Editing a nanobody against dynein light chain roadblock

The target, dynein light chain roadblock: MAFPPPLWEAEVEETLKRLQSQKGVQGIIVVNTEGIPIKSTMDNPTTTQYANLMHNFILKARSTVREIDPQNDLTFLRIRSKKNEIMVAPDKDYFLIVIQNPTE

The starting nanobody: EVQLVESGGGLVKPGGSLRLSCAASGRTISSLAMAWFRQAPGKEREFVSAIGLFGSIFYADSVKGRFTISRDNAKNSLYLQMNSLRAEDTAVYYCAAQEINWDIRNSESYDYWGQGTLVTVSS

The two are predicted to dock like this:
């Protein structure tokens, strides 16, 4: 059972709309620390695929940063490939995942 | 479009306090990640502090414990309370914003910038 939507949900929805409308943005997914999608601008099969695959990768990146320096923490992750770029911004108990066209 | 206007800069003695304000228009600041940067004469622009979209707060090591970042959604404004000021805090301070916390400490990640407000810490 969920409580009434928190204030941040309204603000996040506005931000997702603005980000999704930017040129080159393919999709946006918000996941919790367990890798469960809580907001997405993409269809369910695509959302599930990215959330499942990125969950393990994000956790490994975070642990790697902390293992190298326990006083450090992951603030940003960018993965560039031939066909897209996947950007991840951790913020409190959430990860924002944006899939976009490769930048120049 | 987002417009940012800083104010509150001035001359202050070492050990003093100053509060910077950044008034935003065009968008509610609750929908943006926001930051303060500063640039001293002859130096590169450096990160000071930021608030992420979901409320995470970040400080540069050089200002931790002395500076406090905050925002007031009702006034659509970002603030920087600067205490225990030192000569090395002398700089032009800039308010900046981006859609999300991409690279919170990297000035190149910020899309919107104010004009800056000068802070001079001098005897």
């Amino acid at each position: 059972m969920a409580f009434p939507p928190p204030l941040w949900e309204a603000e996040v929805e506005e931000t997702l709309k603005r980000l999704q409308s930017q040129k080159g943005v393919q999709g946006i997914i918000v996941v919790n620390t367990e890798g469960i999608p809580i907001k997405s601008t993409m269809d369910n099969p695509t959302t599930t695929q990215y959330a499942n695959l990125m969950h393990n990768f994000i956790l490994k990146a975070r642990s790697t940063v902390r293992e190298i320096d326990p006083q450090n923490d992951l603030t940003f992750l960018r993965i560039r490939s031939k066909k897209n770029e996947i950007m991840v911004a951790p913020d409190k108990d959430y990860f924002l995942i944006v899939i976009q066209n490769p930048t120049e | 479009e987002v417009q940012l206007v800083e104010s509150g800069g001035g001359l202050v003695k070492p050990g003093g306090s100053l509060r910077l304000s950044c008034a935003a228009s065009g968008r509610t600041i609750s929908s943006l990640a926001m930051a303060w940067f500063r640039q001293a004469p002859g130096k590169e622009r450096e990160f000071v502090s930021a608030i992420g979209l979901f409320g995470s707060i970040f400080y540069a090591d050089s200002v931790k414990g002395r500076f406090t970042i905050s925002r007031d959604n009702a006034k659509n404004s970002l603030y920087l309370q600067m205490n225990s000021l030192r000569a090395e805090d002398t700089a032009v301070y800039y308010c900046a914003a981006q859609e999300i916390n991409w690279d919170i400490r990297n000035s190149e990640s910020y899309d919107y910038w104010g004009q800056g407000t000068l802070v001079t810490v001098s005897s």

The site combines a helical stretch of the target, from W8 to L19, with a sheet carrying hydrophobic V30, M87, L96 and V98. Target F76 lies in a nearby loop, while the target's E11, R18, Q22, D91 and Q100 offer polar partners. All structures and binding outcomes here are computed, and none is measured. Numbering is sequential along each chain, without an antibody scheme, and residues belong to the binder unless assigned to the target.

1. R27E reverses the charge of a CDR1 arginine that rests against the likewise positive target R18. The variant is predicted to bind less favorably than its parent, the starting nanobody, which is retained. No reliable binding geometry emerges, so contacts cannot explain why an apparently complementary charge fails to help.

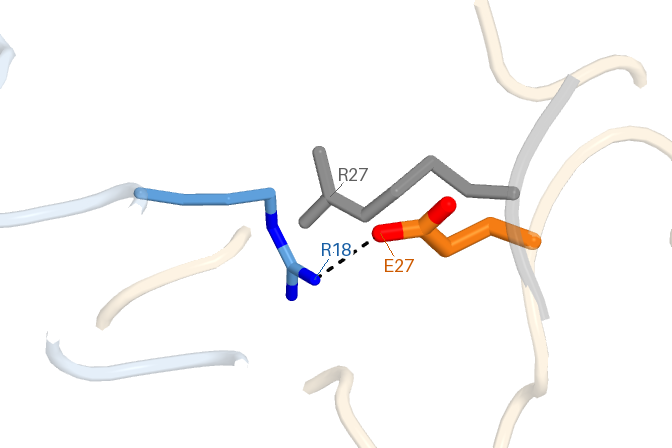
R27E beside target R18, with the old side chain gray, the new one orange and the target blue. Only one of the repeated predictions is pictured each time, with dashes for its possible hydrogen bonds; the discussion ignores those that don't recur across predictions.

2. L32M+S56G+W102Y alters all three loops. L32 has no lasting contact, S56 hydrogen-bonds to target D91 and K92, and W102 covers target F76, M87 and V98. The combination enhances predicted affinity and becomes the parent. M32 remains uninvolved, G56 keeps only the backbone bond to target D91, and Y102 preserves the packing while adding a hydrogen bond to target Q100. F54 gains contact with target V30 and L96, although E99 and I100 lose some packing. The tyrosine hydroxyl plausibly helps, but its contribution is not isolated.

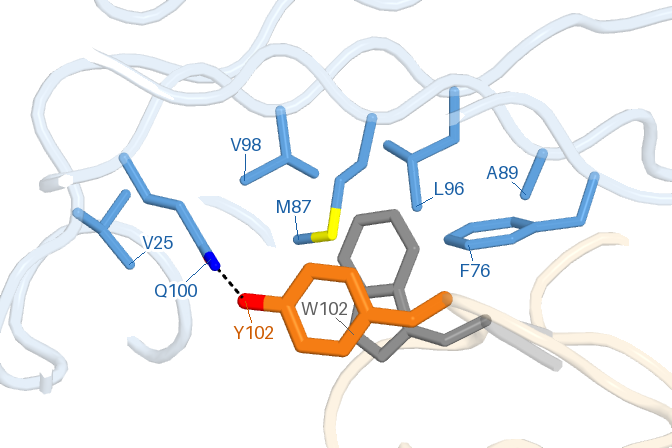
W102Y among target F76, M87, V98 and Q100.

3. I57T+N101Q+S109D replaces two residues without lasting contacts and a CDR3 asparagine that hydrogen-bonds to target D91. Interaction is predicted to be favored, and all three edits carry forward. Q101 keeps the bond and also packs against target D91, D109 grazes target R78, and I100 reaches target V98. T57 stays uninvolved. The longer amide may fit better, though the credit could lie with any of the edits.

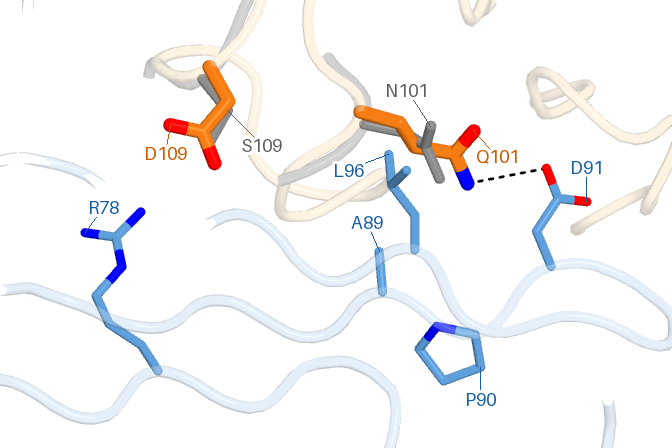
N101Q+S109D with target R78, A89 and D91.

4. I100L changes a CDR3 isoleucine lying against target L19, Q22 and V98. The modelled variant is likely a poorer binder than the parent and is dropped. Leucine still meets target L19 and V98 but loses Q22, suggesting that the position of the side chain's branch matters here.

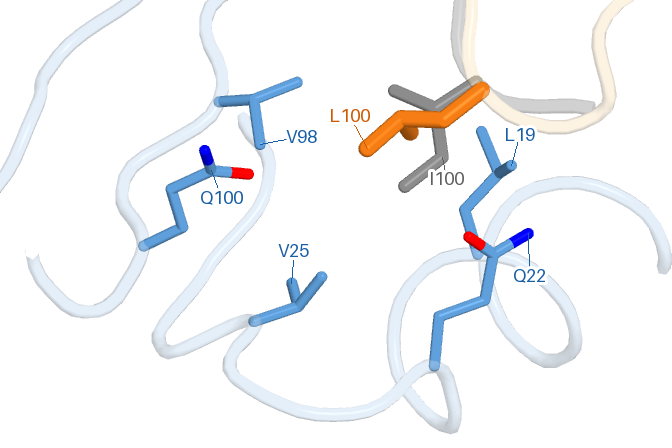
I100L near target L19, Q22 and V98.

5. S31W+E99D+Y102R replaces residues that hydrogen-bond to target R18, Q22 and Q100, respectively. This variant is predicted to bind less favorably, so the parent stands. W31 lies along the target helix and bonds to its E11, and D99 forms a salt bridge with target R18. R102 retains target F76 and M87 but loses V98 and Q100. Placing a charge on this largely hydrophobic patch may outweigh the gains.

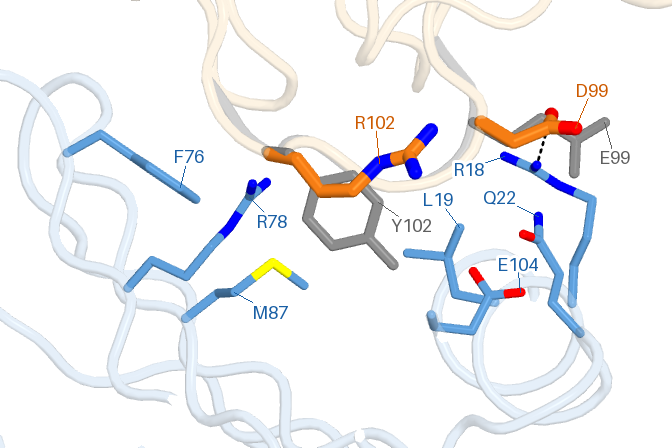
Y102R+E99D with target R18, Q22, F76 and M87.

6. In L53E+G55Y+I100L, the original L53 makes a backbone bond to target D91, G55 skims target D91 and K92, and I100 meets target L19, Q22 and V98. The combination sharply reduces predicted affinity and is discarded. Its placement is uncertain. Added charge and bulk may disrupt CDR2, and I100L is already unfavorable alone.

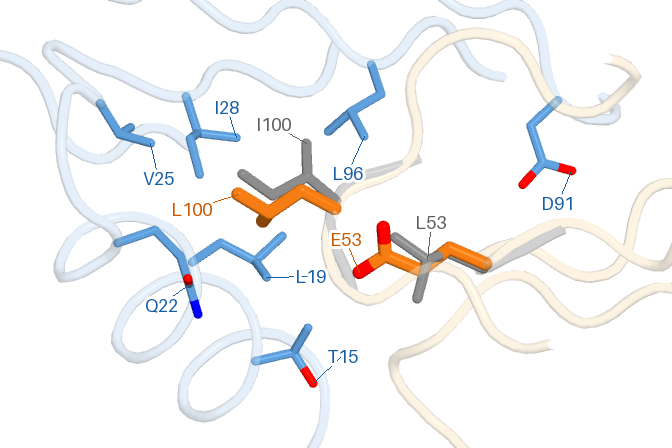
I100L+L53E overlaid on the parent's pose, with target T15, L19, Q22 and D91.

7. G56E replaces the CDR2 glycine whose backbone bonds to target D91. Interaction is predicted to be strongly disfavored, and glycine stays. The complex has no dependable arrangement, but glutamate could both crowd the loop and repel the target aspartate.

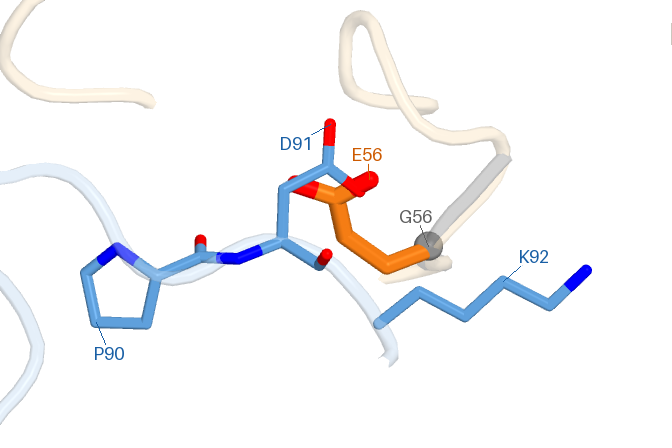
G56E overlaid on the parent's pose, near target P90, D91 and K92.

8. T28N+S30N+Q101K changes the uninvolved T28 and two residues that hydrogen-bond to target E11 and D91, respectively. The variant is expected to be a poorer binder and is set aside. N30 only brushes target E11, while K101 leaves target D91 for faint contacts with F76, R78 and M87. Y102 gains target A89 and L96 but loses Q100. The lost hydrogen bonds probably cost more than a new one between the G55 backbone and target D91 returns.

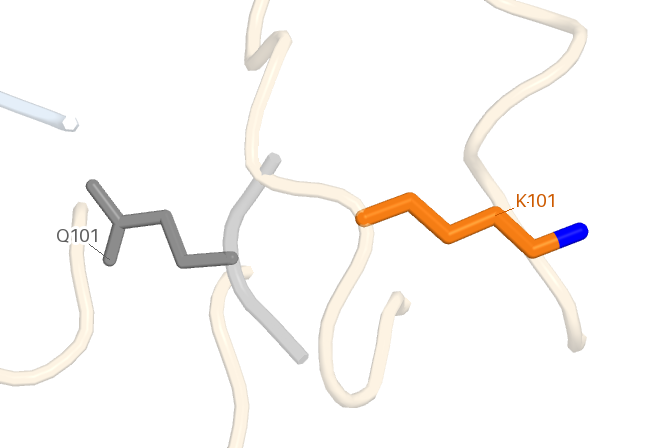
Q101K, with the parent overlaid on the variant's pose.

9. E99Q+Y102T+D103V alters CDR3, where E99 bonds to target Q22, Y102 spans the patch around target M87, and D103 leans on target F76. The variant is computed to bind far less favorably than the parent and is rejected. No trustworthy contacts can be assigned. Threonine may be too small to replace the ring, though the other edits could contribute.

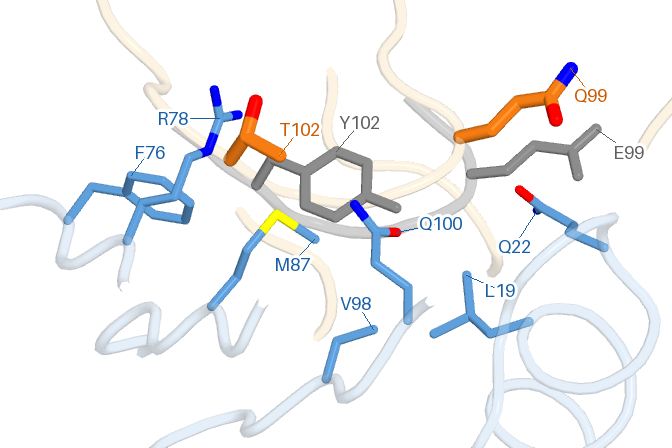
Y102T+E99Q with target Q22, F76, M87 and Q100.

10. I29V shortens a CDR1 residue that has no persistent contact with the target. The edit enhances predicted affinity and joins the parent. Valine makes no persistent contact either, so the gain has no direct explanation at the interface. An effect on loop shape is possible.

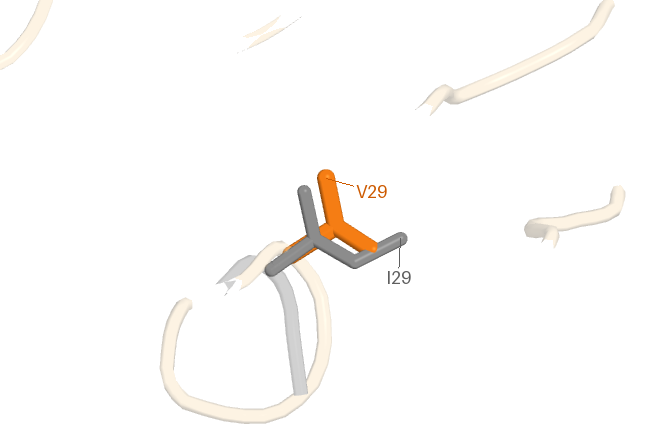
I29V in the binder.

11. F54Q replaces a CDR2 ring nestled among target W8, V12, V30, D91 and Y94, at a position whose backbone also bonds to that aspartate. Interaction is predicted to be strongly disfavored, so F54 remains. The variant cannot be placed reliably. A polar, flexible glutamine is probably a poor match for this mostly hydrophobic pocket.

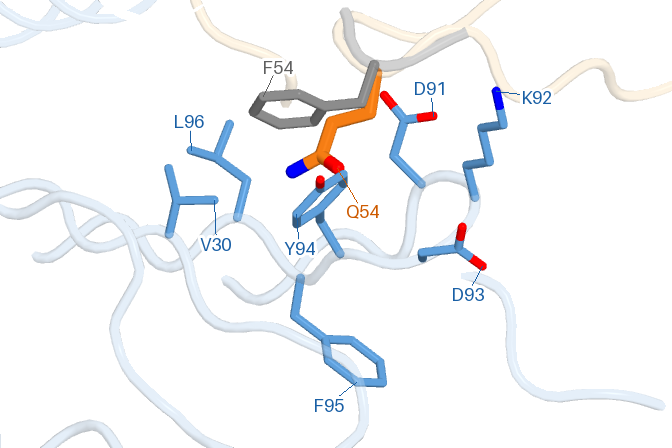
F54Q overlaid on the parent's pose, with target V30, D91 and Y94.

12. G55Y, now alone, enlarges the glycine that skims target D91 and K92. The modelled variant is likely a much poorer binder and is dropped. With no convincing bound structure, crowding or loss of glycine's backbone freedom are only inferences. This edit could account for much of the decline in design 6.

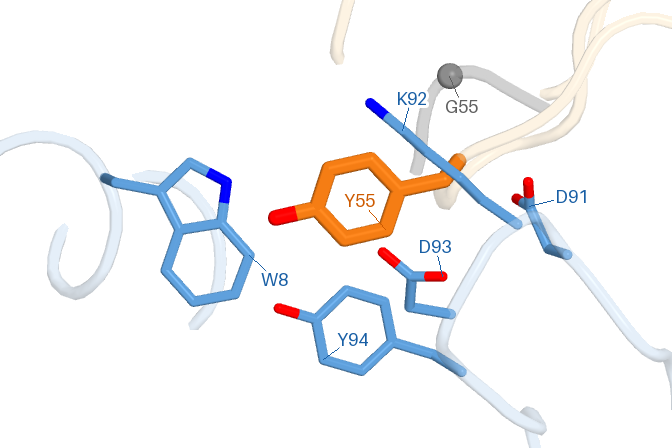
G55Y overlaid on the parent's pose, near target W8, D91 and K92.

13. F54L+D103H+Y110F changes the ring in the target's W8 pocket, the aspartate against target F76, and a tyrosine without lasting contacts. The variant is predicted to bind far less favorably, leaving the parent unchanged. Its geometry is unresolved. Leucine may fill the pocket incompletely, but its effect cannot be separated from the others.

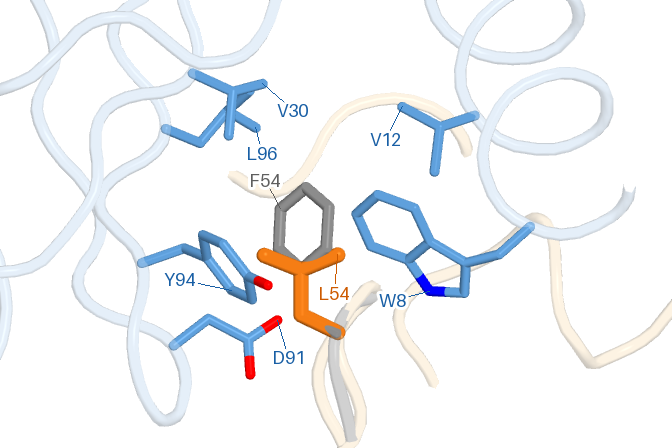
F54L overlaid on the parent's pose, among target W8, V12, V30 and Y94.

14. In R27G+E99D+Y102F, the original R27 touches target R18, E99 now pairs with target R18 as well as Q22, and Y102 bonds to target Q100. The combination greatly reduces predicted affinity and is discarded. G27 loses contact, D99 barely reaches its partners, and F102 keeps only target F76 and M87. The bonds from S30 to target E11 and from Q101 to target D91 also disappear. Trimming these side chains together appears to loosen the polar network.

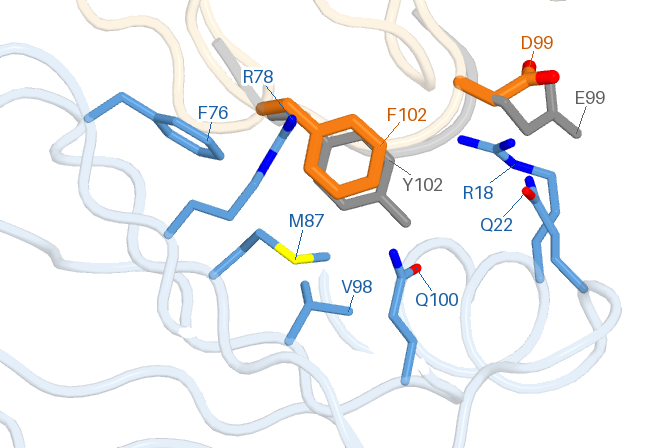
Y102F+E99D with target R18, Q22, F76 and Q100.

15. F54L+Q101Y+D103H replaces the pocket-filling ring, the amide bonded to target D91, and the aspartate beside target F76. Interaction is predicted to be strongly disfavored, and the parent stands. No credible arrangement is found. The pair F54L+D103H, shared with design 13, is a reasonable suspect, although neither edit is tested alone.

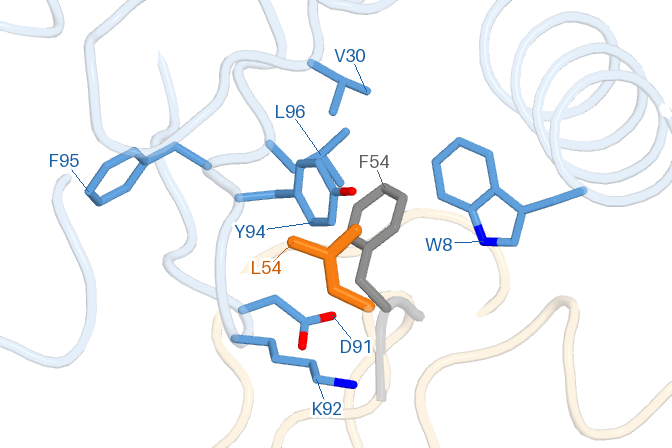
F54L overlaid on the parent's pose, with target W8, V30, Y94 and L96.

16. L53R+Y102H+D103L changes a residue with a backbone bond to target D91 and two that rest on target F76. The variant is expected to be a far poorer binder and is not kept. Its contacts are uncertain, but histidine may cover the hydrophobic patch less well, and arginine may disturb CDR2.

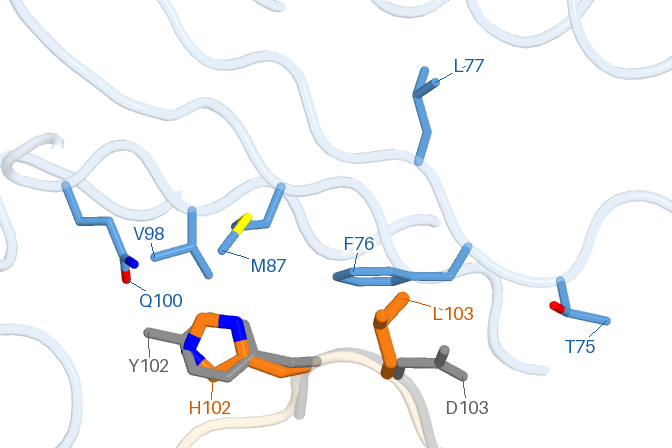
Y102H+D103L overlaid on the parent's pose, with target F76, M87 and Q100.

17. R27Y+G52Y+F54Y puts tyrosines where R27 meets target R18, G52 grazes target D91, and F54 fills the pocket. The variant is computed to bind far less favorably than the parent and is rejected. It has no well-defined placement. Bulk at position 52 or a buried hydroxyl at 54 could be responsible.

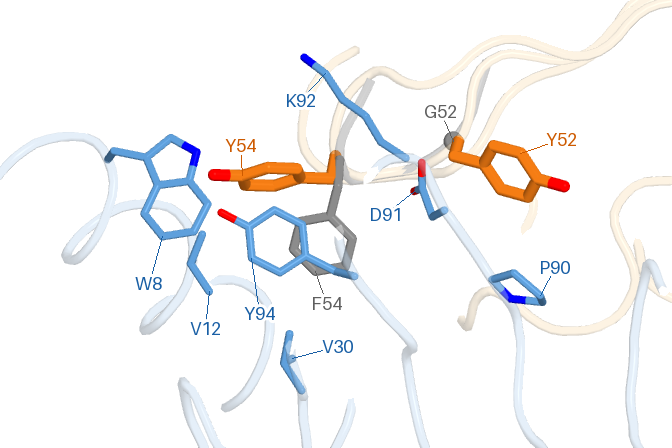
F54Y+G52Y overlaid on the parent's pose, among target W8, V30, D91 and Y94.

18. G56A adds a methyl group to the glycine bonded to target D91. The edit greatly reduces predicted affinity, so glycine is retained. Alanine keeps the backbone bond and touches target D91 and K92, but packing is lost between Q101 and target D91 and between R105 and target T75. The methyl may displace the binder without supplying the hydrogen bonds that the original serine offers.

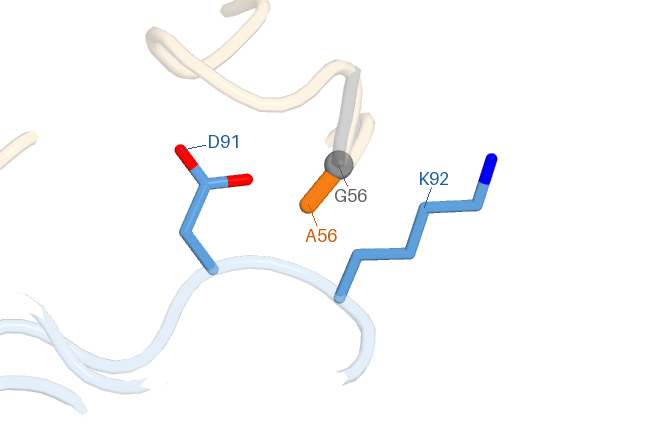
G56A beside target D91 and K92.

The best overall is design 10, carrying I29V+L32M+S56G+I57T+N101Q+W102Y+S109D. It is predicted to bind far better than the starting nanobody, with moderate confidence in the modelled interface.

Its sequence: EVQLVESGGGLVKPGGSLRLSCAASGRTVSSMAMAWFRQAPGKEREFVSAIGLFGGTFYADSVKGRFTISRDNAKNSLYLQMNSLRAEDTAVYYCAAQEIQYDIRNSEDYDYWGQGTLVTVSS

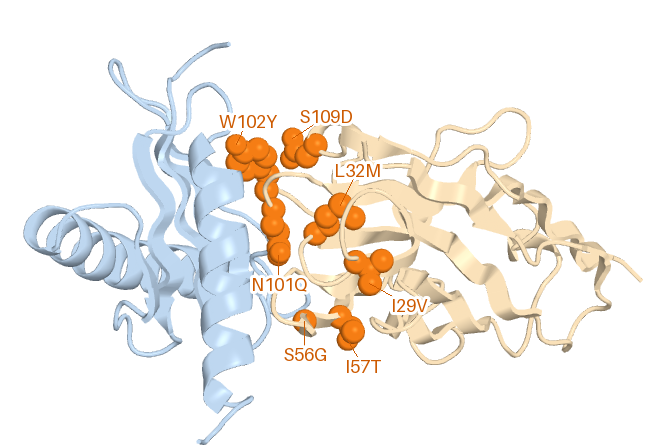
The final complex, with the target pale blue, the binder pale orange and side chains that differ from the start as orange spheres.

Against this target, the predictions favor two aromatic anchors: phenylalanine at 54 in the pocket of target W8, V12, V30 and Y94, and tyrosine at 102 across target F76, M87 and V98, with a hydrogen bond to target Q100. Around them, they favor backbone bonds from 53, 54 and 56 to target D91, glutamine at 101 reaching the same aspartate, and isoleucine at 100. Serine at 30 suits target E11, and glutamate at 99 spans target R18 and Q22. The preferences at 30, 99, 101 and 102 rest on combined edits and are less certain. Valine at 29 is favored without touching the target.

The predictions also favor a compact CDR2, with glycines at 55 and 56. They argue against bulk at 55, alanine or glutamate at 56, glutamate at 27, leucine at 100, and giving up either aromatic anchor.